# Fitting a minibinder to a TIGR03089 family protein

How does a small protein grip a surface that mixes greasy side chains, charges and exposed backbone? This site on a TIGR03089 family protein posed that problem. Nonpolar groups reward close packing, while polar groups need new partners when a binder displaces their water.

The target sequence: MTTPDTTATGLLARLTALGGRPALTWYGDDGERIELSGAVVDNWVAKTVNLLVEEFDTEPGSDVVVDLPVGWRQVVWALAAARCGADVALLDPAADSPDHADADVVVSSRPDAWTGTDQLVAVALPALARRFEGELPPGAVDAAGAVMTYGDAIVVDPAAGAGTPLTALAGGEPVPTTDADAGRVLVRGTGAVAEVLAQVLAVWAAGGSVVLTSAATAQALDGDPERLERLVATEQITRA

The starting binder, 71 residues long: SNYEDYSAKEAVDRILEILDKDDYDFESYEEILDLLEVLVKKGLPISIIPFNPEIDKKEYKEFMKRVKENL

This is the structural model for those sequences.
Amino acid sequence: MTTPDTTATGLLARLTALGGRPALTWYGDDGERIELSGAVVDNWVAKTVNLLVEEFDTEPGSDVVVDLPVGWRQVVWALAAARCGADVALLDPAADSPDHADADVVVSSRPDAWTGTDQLVAVALPALARRFEGELPPGAVDAAGAVMTYGDAIVVDPAAGAGTPLTALAGGEPVPTTDADAGRVLVRGTGAVAEVLAQVLAVWAAGGSVVLTSAATAQALDGDPERLERLVATEQITRA
Amino acid sequence: SNYEDYSAKEAVDRILEILDKDDYDFESYEEILDLLEVLVKKGLPISIIPFNPEIDKKEYKEFMKRVKENL
């Protein structure tokens, strides 16, 4: 077994090595199930990097705030910002937005909370959203349309291939990987968003696949052992 | 879009048909999104890729074929 990669760039390379196998299986609210292969995650990240670079000049030393709840979109945006070499701040849903109003870029599913920010990306959370449904502050970039306008190969690599260390995304502490992380791992989306992301990153660094749930779905599974047993069997989960 | 009466099988078959088109464009992509809504409403798995006419469609087609096989 190789040493886990320590950068966003190395992690993305590991994801593409999964081929067509799932990298991230997302269980949202109300039965939503979305499956992303490693190649598809990388494709989303590459387009998002190009957006960050082209629209916001994101580079090492940029401060990027990711104000998104646990979910596949939060993972993509965090990795894209890290792939740019940015200093990434992950905000929990209840966090106070004014403390980060001077960030170089704010990426948010609640853009109306960011009235003092000129560099704002609004992210619609519904999987098939074509636009952000709420009010957009003037000048905000609507991610639902904008990401799709960028190519799936990084055009200008601001980090020269290095990317932000994974420990910076995980709250500053390495998350130890184990052999159990190399399988198909259930990650419950409860608690701090950085701690949930750290679990996702640890599984991917070990060569595993993630089944990620929303907090609401995690809570529902905790209250329904038979549903959890079916999920484990259906998704071939090796560590719940 | 008017796919409310589509079965899951009809939706998957139409997506696979669209992915085979030589003239795949943004309207084709938007049609796929409408068809994916049928699958979501029926509780079926989907995969979301951003629009890119240069994307390797082979993996996406294989995902949709697996969805079809499990209908």

Nothing here was measured at the bench: both the structures and the effects on binding were computed predictions.

In the starting model, the binder's second helix lay against target L128, R130 and M148. The following loop ran along the target strand at R33 to E35, then crossed target W44 and K47. The binder's third helix met target E35.

A script chose the swaps, which always refer to binder residues. Each trial was built on and compared with the parent sequence, meaning the best design up to that point.

## Trial 1: E37W/P50D

The E37W/P50D change seemed to hurt predicted binding badly. Binder P50 had nestled among target N43, W44, K47 and M148, while binder E37 lay against target L128. The variant could not be placed reliably. Aspartate may have put a charge where a rigid, nonpolar ring fitted, though the bulky tryptophan could also have been responsible.

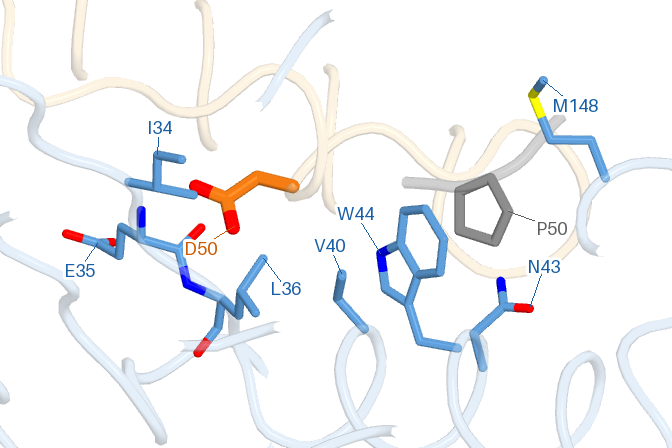
P50D laid onto the earlier pose near target N43, W44 and M148, with the old side chain gray, the new one orange and target residues blue. Dashes in these pictures mark polar contacts in a single prediction; only those that persist from model to model count as bonds in the text.

## Trial 2: S47V/F63Y

With S47V/F63Y in place, the modelled binder appeared to underperform the parent sequence. Binder S47 had hydrogen-bonded to the backbone of target E35, which valine's side chain cannot do. Binder Y63 only grazed target R33 and E35, where phenylalanine had packed against E35, and binder R66 lost its salt bridge to that glutamate. The pair apparently loosened a whole cluster of contacts.

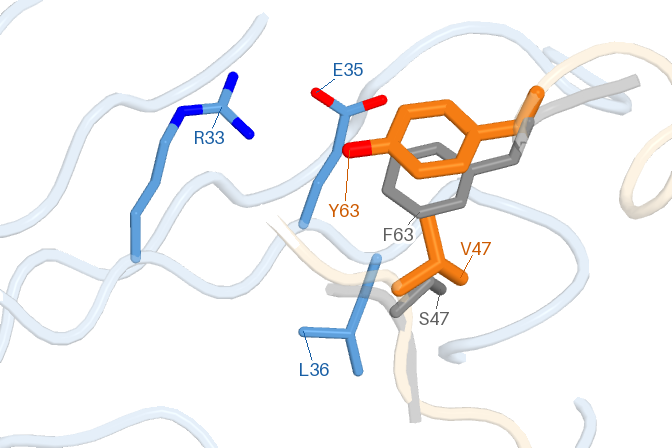
S47V/F63Y beside target R33, E35 and L36.

## Trial 3: I49Y/E59K

The I49Y/E59K variant was dropped, as it was predicted to bind far worse. Binder I49 had rested on target V40, and binder E59 had skimmed target G19, G20, S37 and A39. No dependable pose emerged to show whether the larger ring or the reversed charge was at fault.

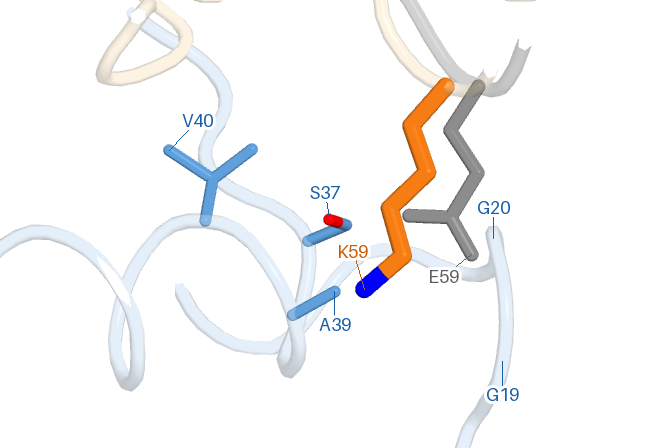
E59K laid onto the earlier pose near target G19, G20, S37 and A39.

## Trial 4: E30Q/I46W

The computed effect of E30Q/I46W on binding was strongly unfavorable. Binder I46 had paired its backbone with target R33 and E35 while packing against target I34. Binder E30 had shared a backbone hydrogen bond with target R130. Tryptophan may have crowded the strand pairing, but the variant's position was too uncertain to tell.

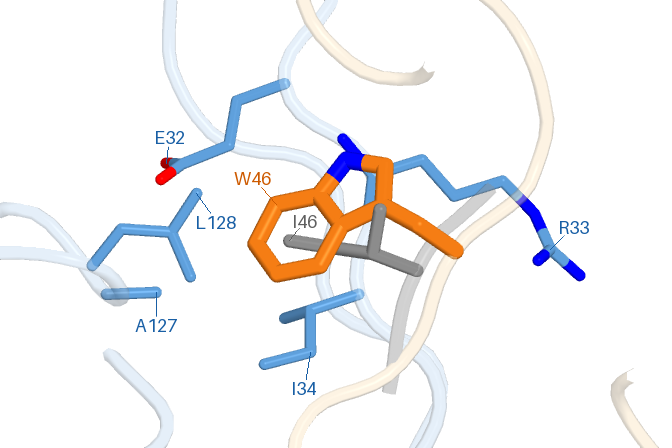
I46W with target R33, I34, A127 and L128.

## Trial 5: L33F/E37R

Predicted binding after L33F/E37R was much weaker. Binder L33 had leaned on target R130, and binder E37 on target L128. The variant found no convincing fit. Either a wider ring against target R130 or an added positive charge in its neighborhood could have unsettled the helix.

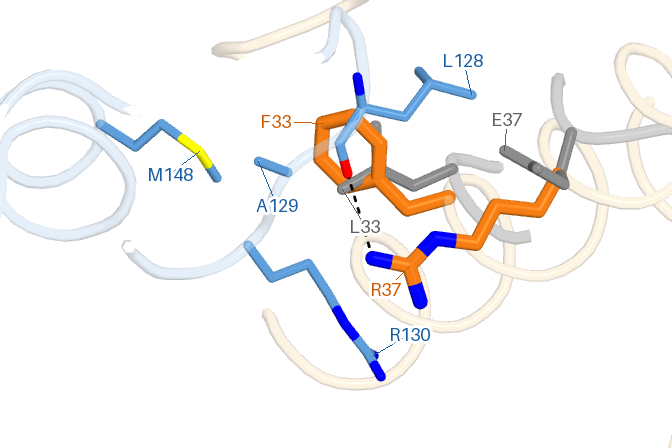
L33F/E37R near target L128, R130 and M148.

## Trial 6: P45Y/I48W

P45Y/I48W likely made a far looser binder than the parent sequence, according to the prediction. Binder P45 had packed against target R33, and binder I48 had reached into a pocket of target W44, W72, A127 and L128. Tryptophan may have been too large for that space, although there was no trustworthy pose to confirm it, and losing proline also removed a backbone restraint.

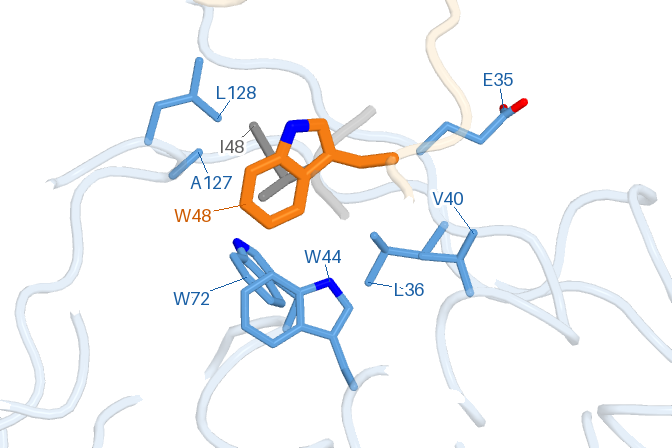
I48W among target W44, W72, A127 and L128.

## Trial 7: L33V/F63L

The L33V/F63L change seemed to do serious harm to modelled binding. Both swaps shrank binder side chains that had touched the target, L33 at target R130 and F63 at target E35. The resulting complex was uncertain, but lost reach is a plausible cause, and valine also suits helices less well than leucine.

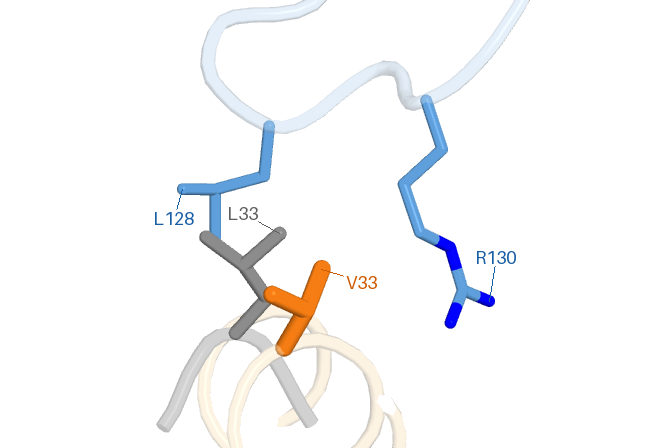
L33V beside target L128 and R130.

## Trial 8: V12I/F51Y

With V12I/F51Y in place, the binder was predicted to outbind the parent sequence, and both swaps were carried forward. Binder position 12, in the first helix, made no lasting target contact before or after. Binder Y51 kept the backbone hydrogen bond with target K47 that phenylalanine had made. These contacts did not explain the gain.

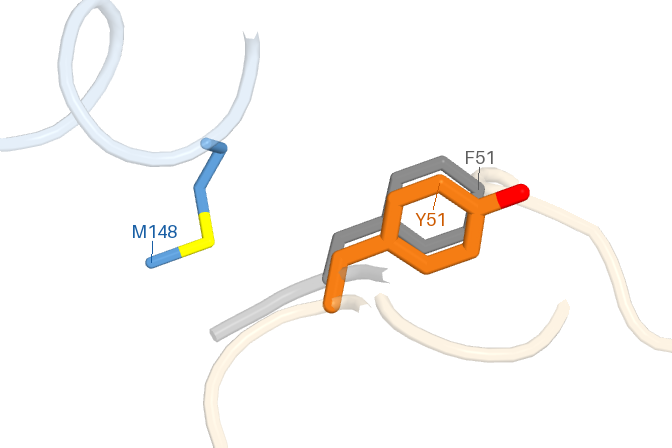
F51Y near target M148.

## Trial 9: I48F/F63Y

The I48F/F63Y variant was discarded, with far worse computed binding. In the parent sequence, binder I48 touched target I34, A127 and L128, and binder F63 lay on target E35. The variant had no reliable placement. Crowding at binder position 48 was plausible, but F63Y had also appeared in an earlier losing pair.

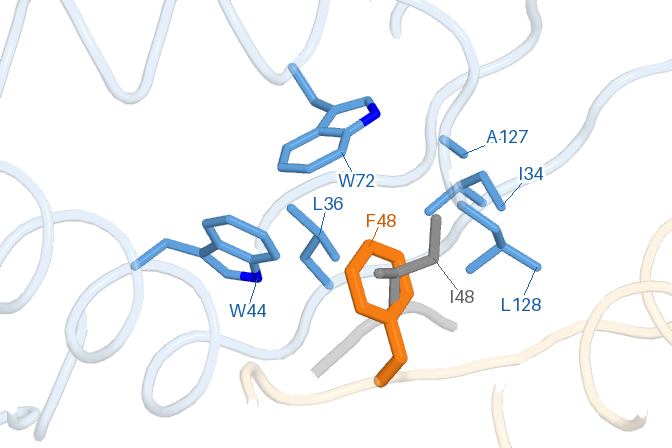
I48F among target I34, W44, A127 and L128.

## Trial 10: E30Q/V40A

The predicted effect of E30Q/V40A on binding was unfavorable. Binder Q30 preserved the backbone hydrogen bond with target R130. The binder's own V40 had brushed target L128, and alanine gave up that touch. Elsewhere, binder I46 lost its backbone pairing with target R33, suggesting that changes in the helix could shift the loop.

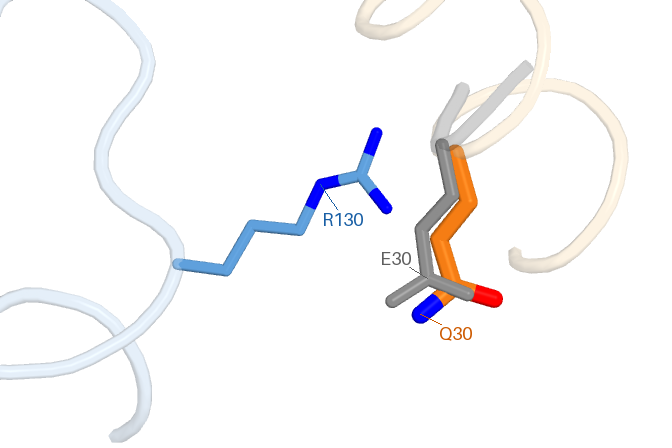
E30Q beside target R130.

## Trial 11: I48V/I55L

Modelled binding after I48V/I55L was stronger, and both swaps joined the parent sequence. Binder V48 kept the packing against target I34 and A127 and the backbone hydrogen bond with target W44, while trading target L128 for L36 and W72. Binder L55 grazed target N43, as isoleucine had, and now target D152 too. The smaller valine may have seated better in the pocket, though neither swap was tested alone.

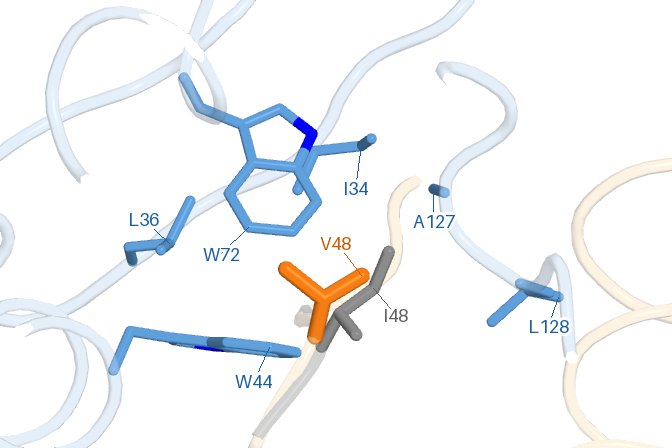
I48V among target I34, L36, W72 and A127.

## Trial 12: P50F/Y51Q

P50F/Y51Q was expected to make the binder much looser than the parent sequence. Binder P50 had fitted against target N43, W44, K47 and M148, next to binder Y51's backbone hydrogen bond with K47. No credible pose remained. Proline restricts the backbone, so replacing it may have cost the loop its shape, although removing the tyrosine ring could also have mattered.

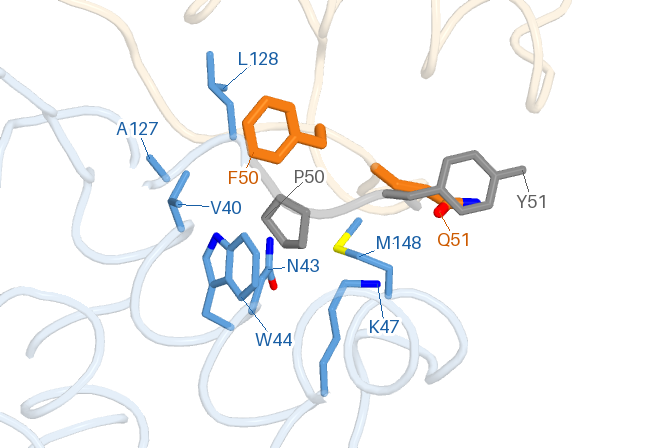
P50F/Y51Q near target N43, W44, K47 and M148.

## Trial 13: D34E/L55E

The D34E/L55E change seemed to weaken predicted binding sharply. Binder E34 retained the salt bridge to target R130, but binder E55 brought a negative charge close to target D152, and binder N52 lost its hydrogen bond to that aspartate. Repulsion was the likeliest explanation. New contacts, from binder V48 to target W44 and from binder D56 to target V40 and N43, did not compensate.

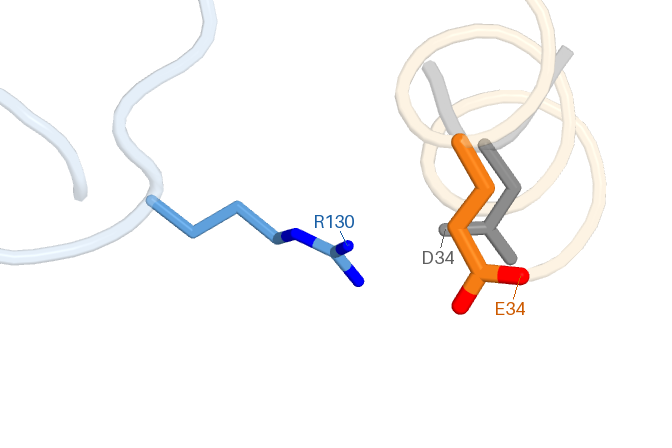
D34E beside target R130.

## Trial 14: D34W/V40I

With D34W/V40I in place, the modelled binder appeared to fall far short of the parent sequence. Binder W34 lay against target R130 but could not replace aspartate's salt bridge. Binder I40 packed more fully against target L128, while binder V48 lost touch with target L36. The added packing was probably a poor trade for the charge pair.

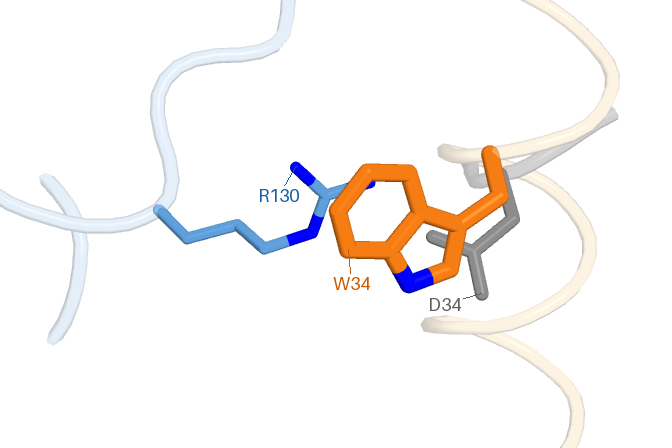
D34W beside target R130.

## Trial 15: L36F/E59D

The L36F/E59D variant was set aside, as it was predicted to bind worse. Binder position 36 still packed against target L128, and binder position 59 against target G20. These unchanged contacts left the loss unexplained.

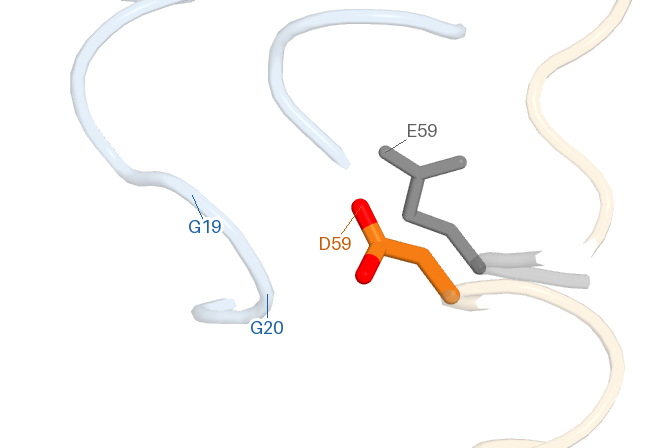
E59D near target G19 and G20.

## Trial 16: V48F/P50G

The modelled effect of V48F/P50G on binding was highly unfavorable. Binder F48 still packed in the pocket but lost the backbone hydrogen bond with target W44. Binder G50 only skimmed target K47, M148 and D152, giving up proline's close fit.

The losses spread along the loop: binder I49 left target V40, and binder Y51 and N52 lost their hydrogen bonds to target K47 and D152. New contacts from binder L55 to target D152 and binder D56 to target N43 were not enough. A bulky ring and a flexible glycine together probably displaced the loop.

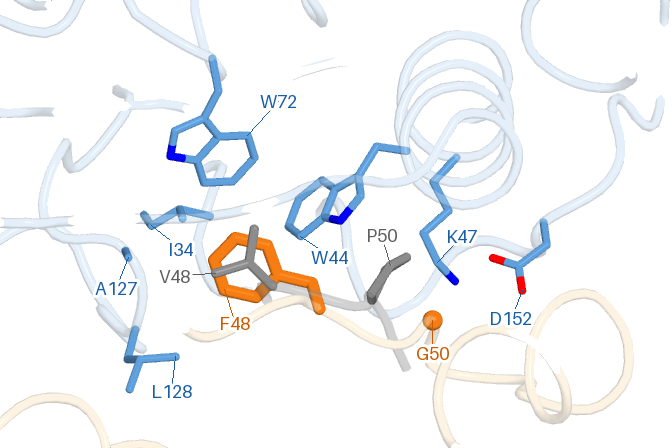
V48F/P50G among target I34, W44, K47, W72 and D152.

## Trial 17: L16F/D56Q

Predicted binding after L16F/D56Q was much stronger, and both swaps were kept. Neither binder position held a steady target contact before or after. However, binder N52 gained a hydrogen bond and packing with target N43, and binder L55 settled onto target V40, while binder E59 stopped packing against target G20. The benefit was presumably indirect, perhaps through a shift in the binder's helices, and could not be assigned to either swap.

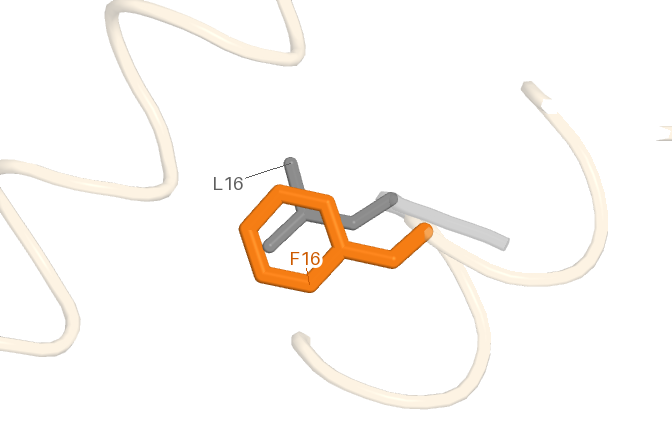
L16F, with no target residue close enough to be drawn.

## The resulting design

The best design came from trial 17 and carried V12I/L16F/I48V/F51Y/I55L/D56Q. It was predicted to bind far better than the starting binder, with a confidently modelled interface.

Its sequence: SNYEDYSAKEAIDRIFEILDKDDYDFESYEEILDLLEVLVKKGLPISVIPYNPELQKKEYKEFMKRVKENL

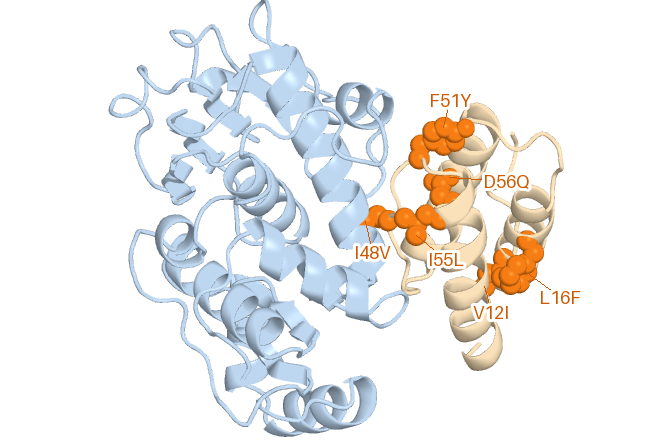
The final complex, with the target pale blue, the binder pale orange and side chains that differ from the start as orange spheres.

## What this target wants from a binder

The predictions favored a compact, closely fitted loop at the center of the interface. Binder I46 paired with the backbone of target R33 and E35, with the small, polar S47 bonding alongside it. Binder position 48 suited a small branched side chain, valine in the best design, against target I34, L36, W72 and A127. Binder I49 covered target V40, and binder P50 fitted against target W44 and its neighbors. Binder position 51 stayed aromatic and bonded through backbone to target K47, while binder N52 offered an amide to target N43 and D152.

On the flanks, the favored designs kept binder L33 and the acidic D34 at target R130, binder L36 and E37 at target L128, and binder F63 and R66 at target E35. A nonpolar residue at binder position 55 suited target V40 and N43. Positions outside the interface were also worth varying, since the largest predicted step came from swaps with no steady target contact.

Because every trial paired its swaps, the warnings about single positions are inferences. The predictions argued against aromatic bulk at binder positions 46 and 48, replacing binder P50, giving up the salt bridge to target R130, and placing a negative charge beside target D152.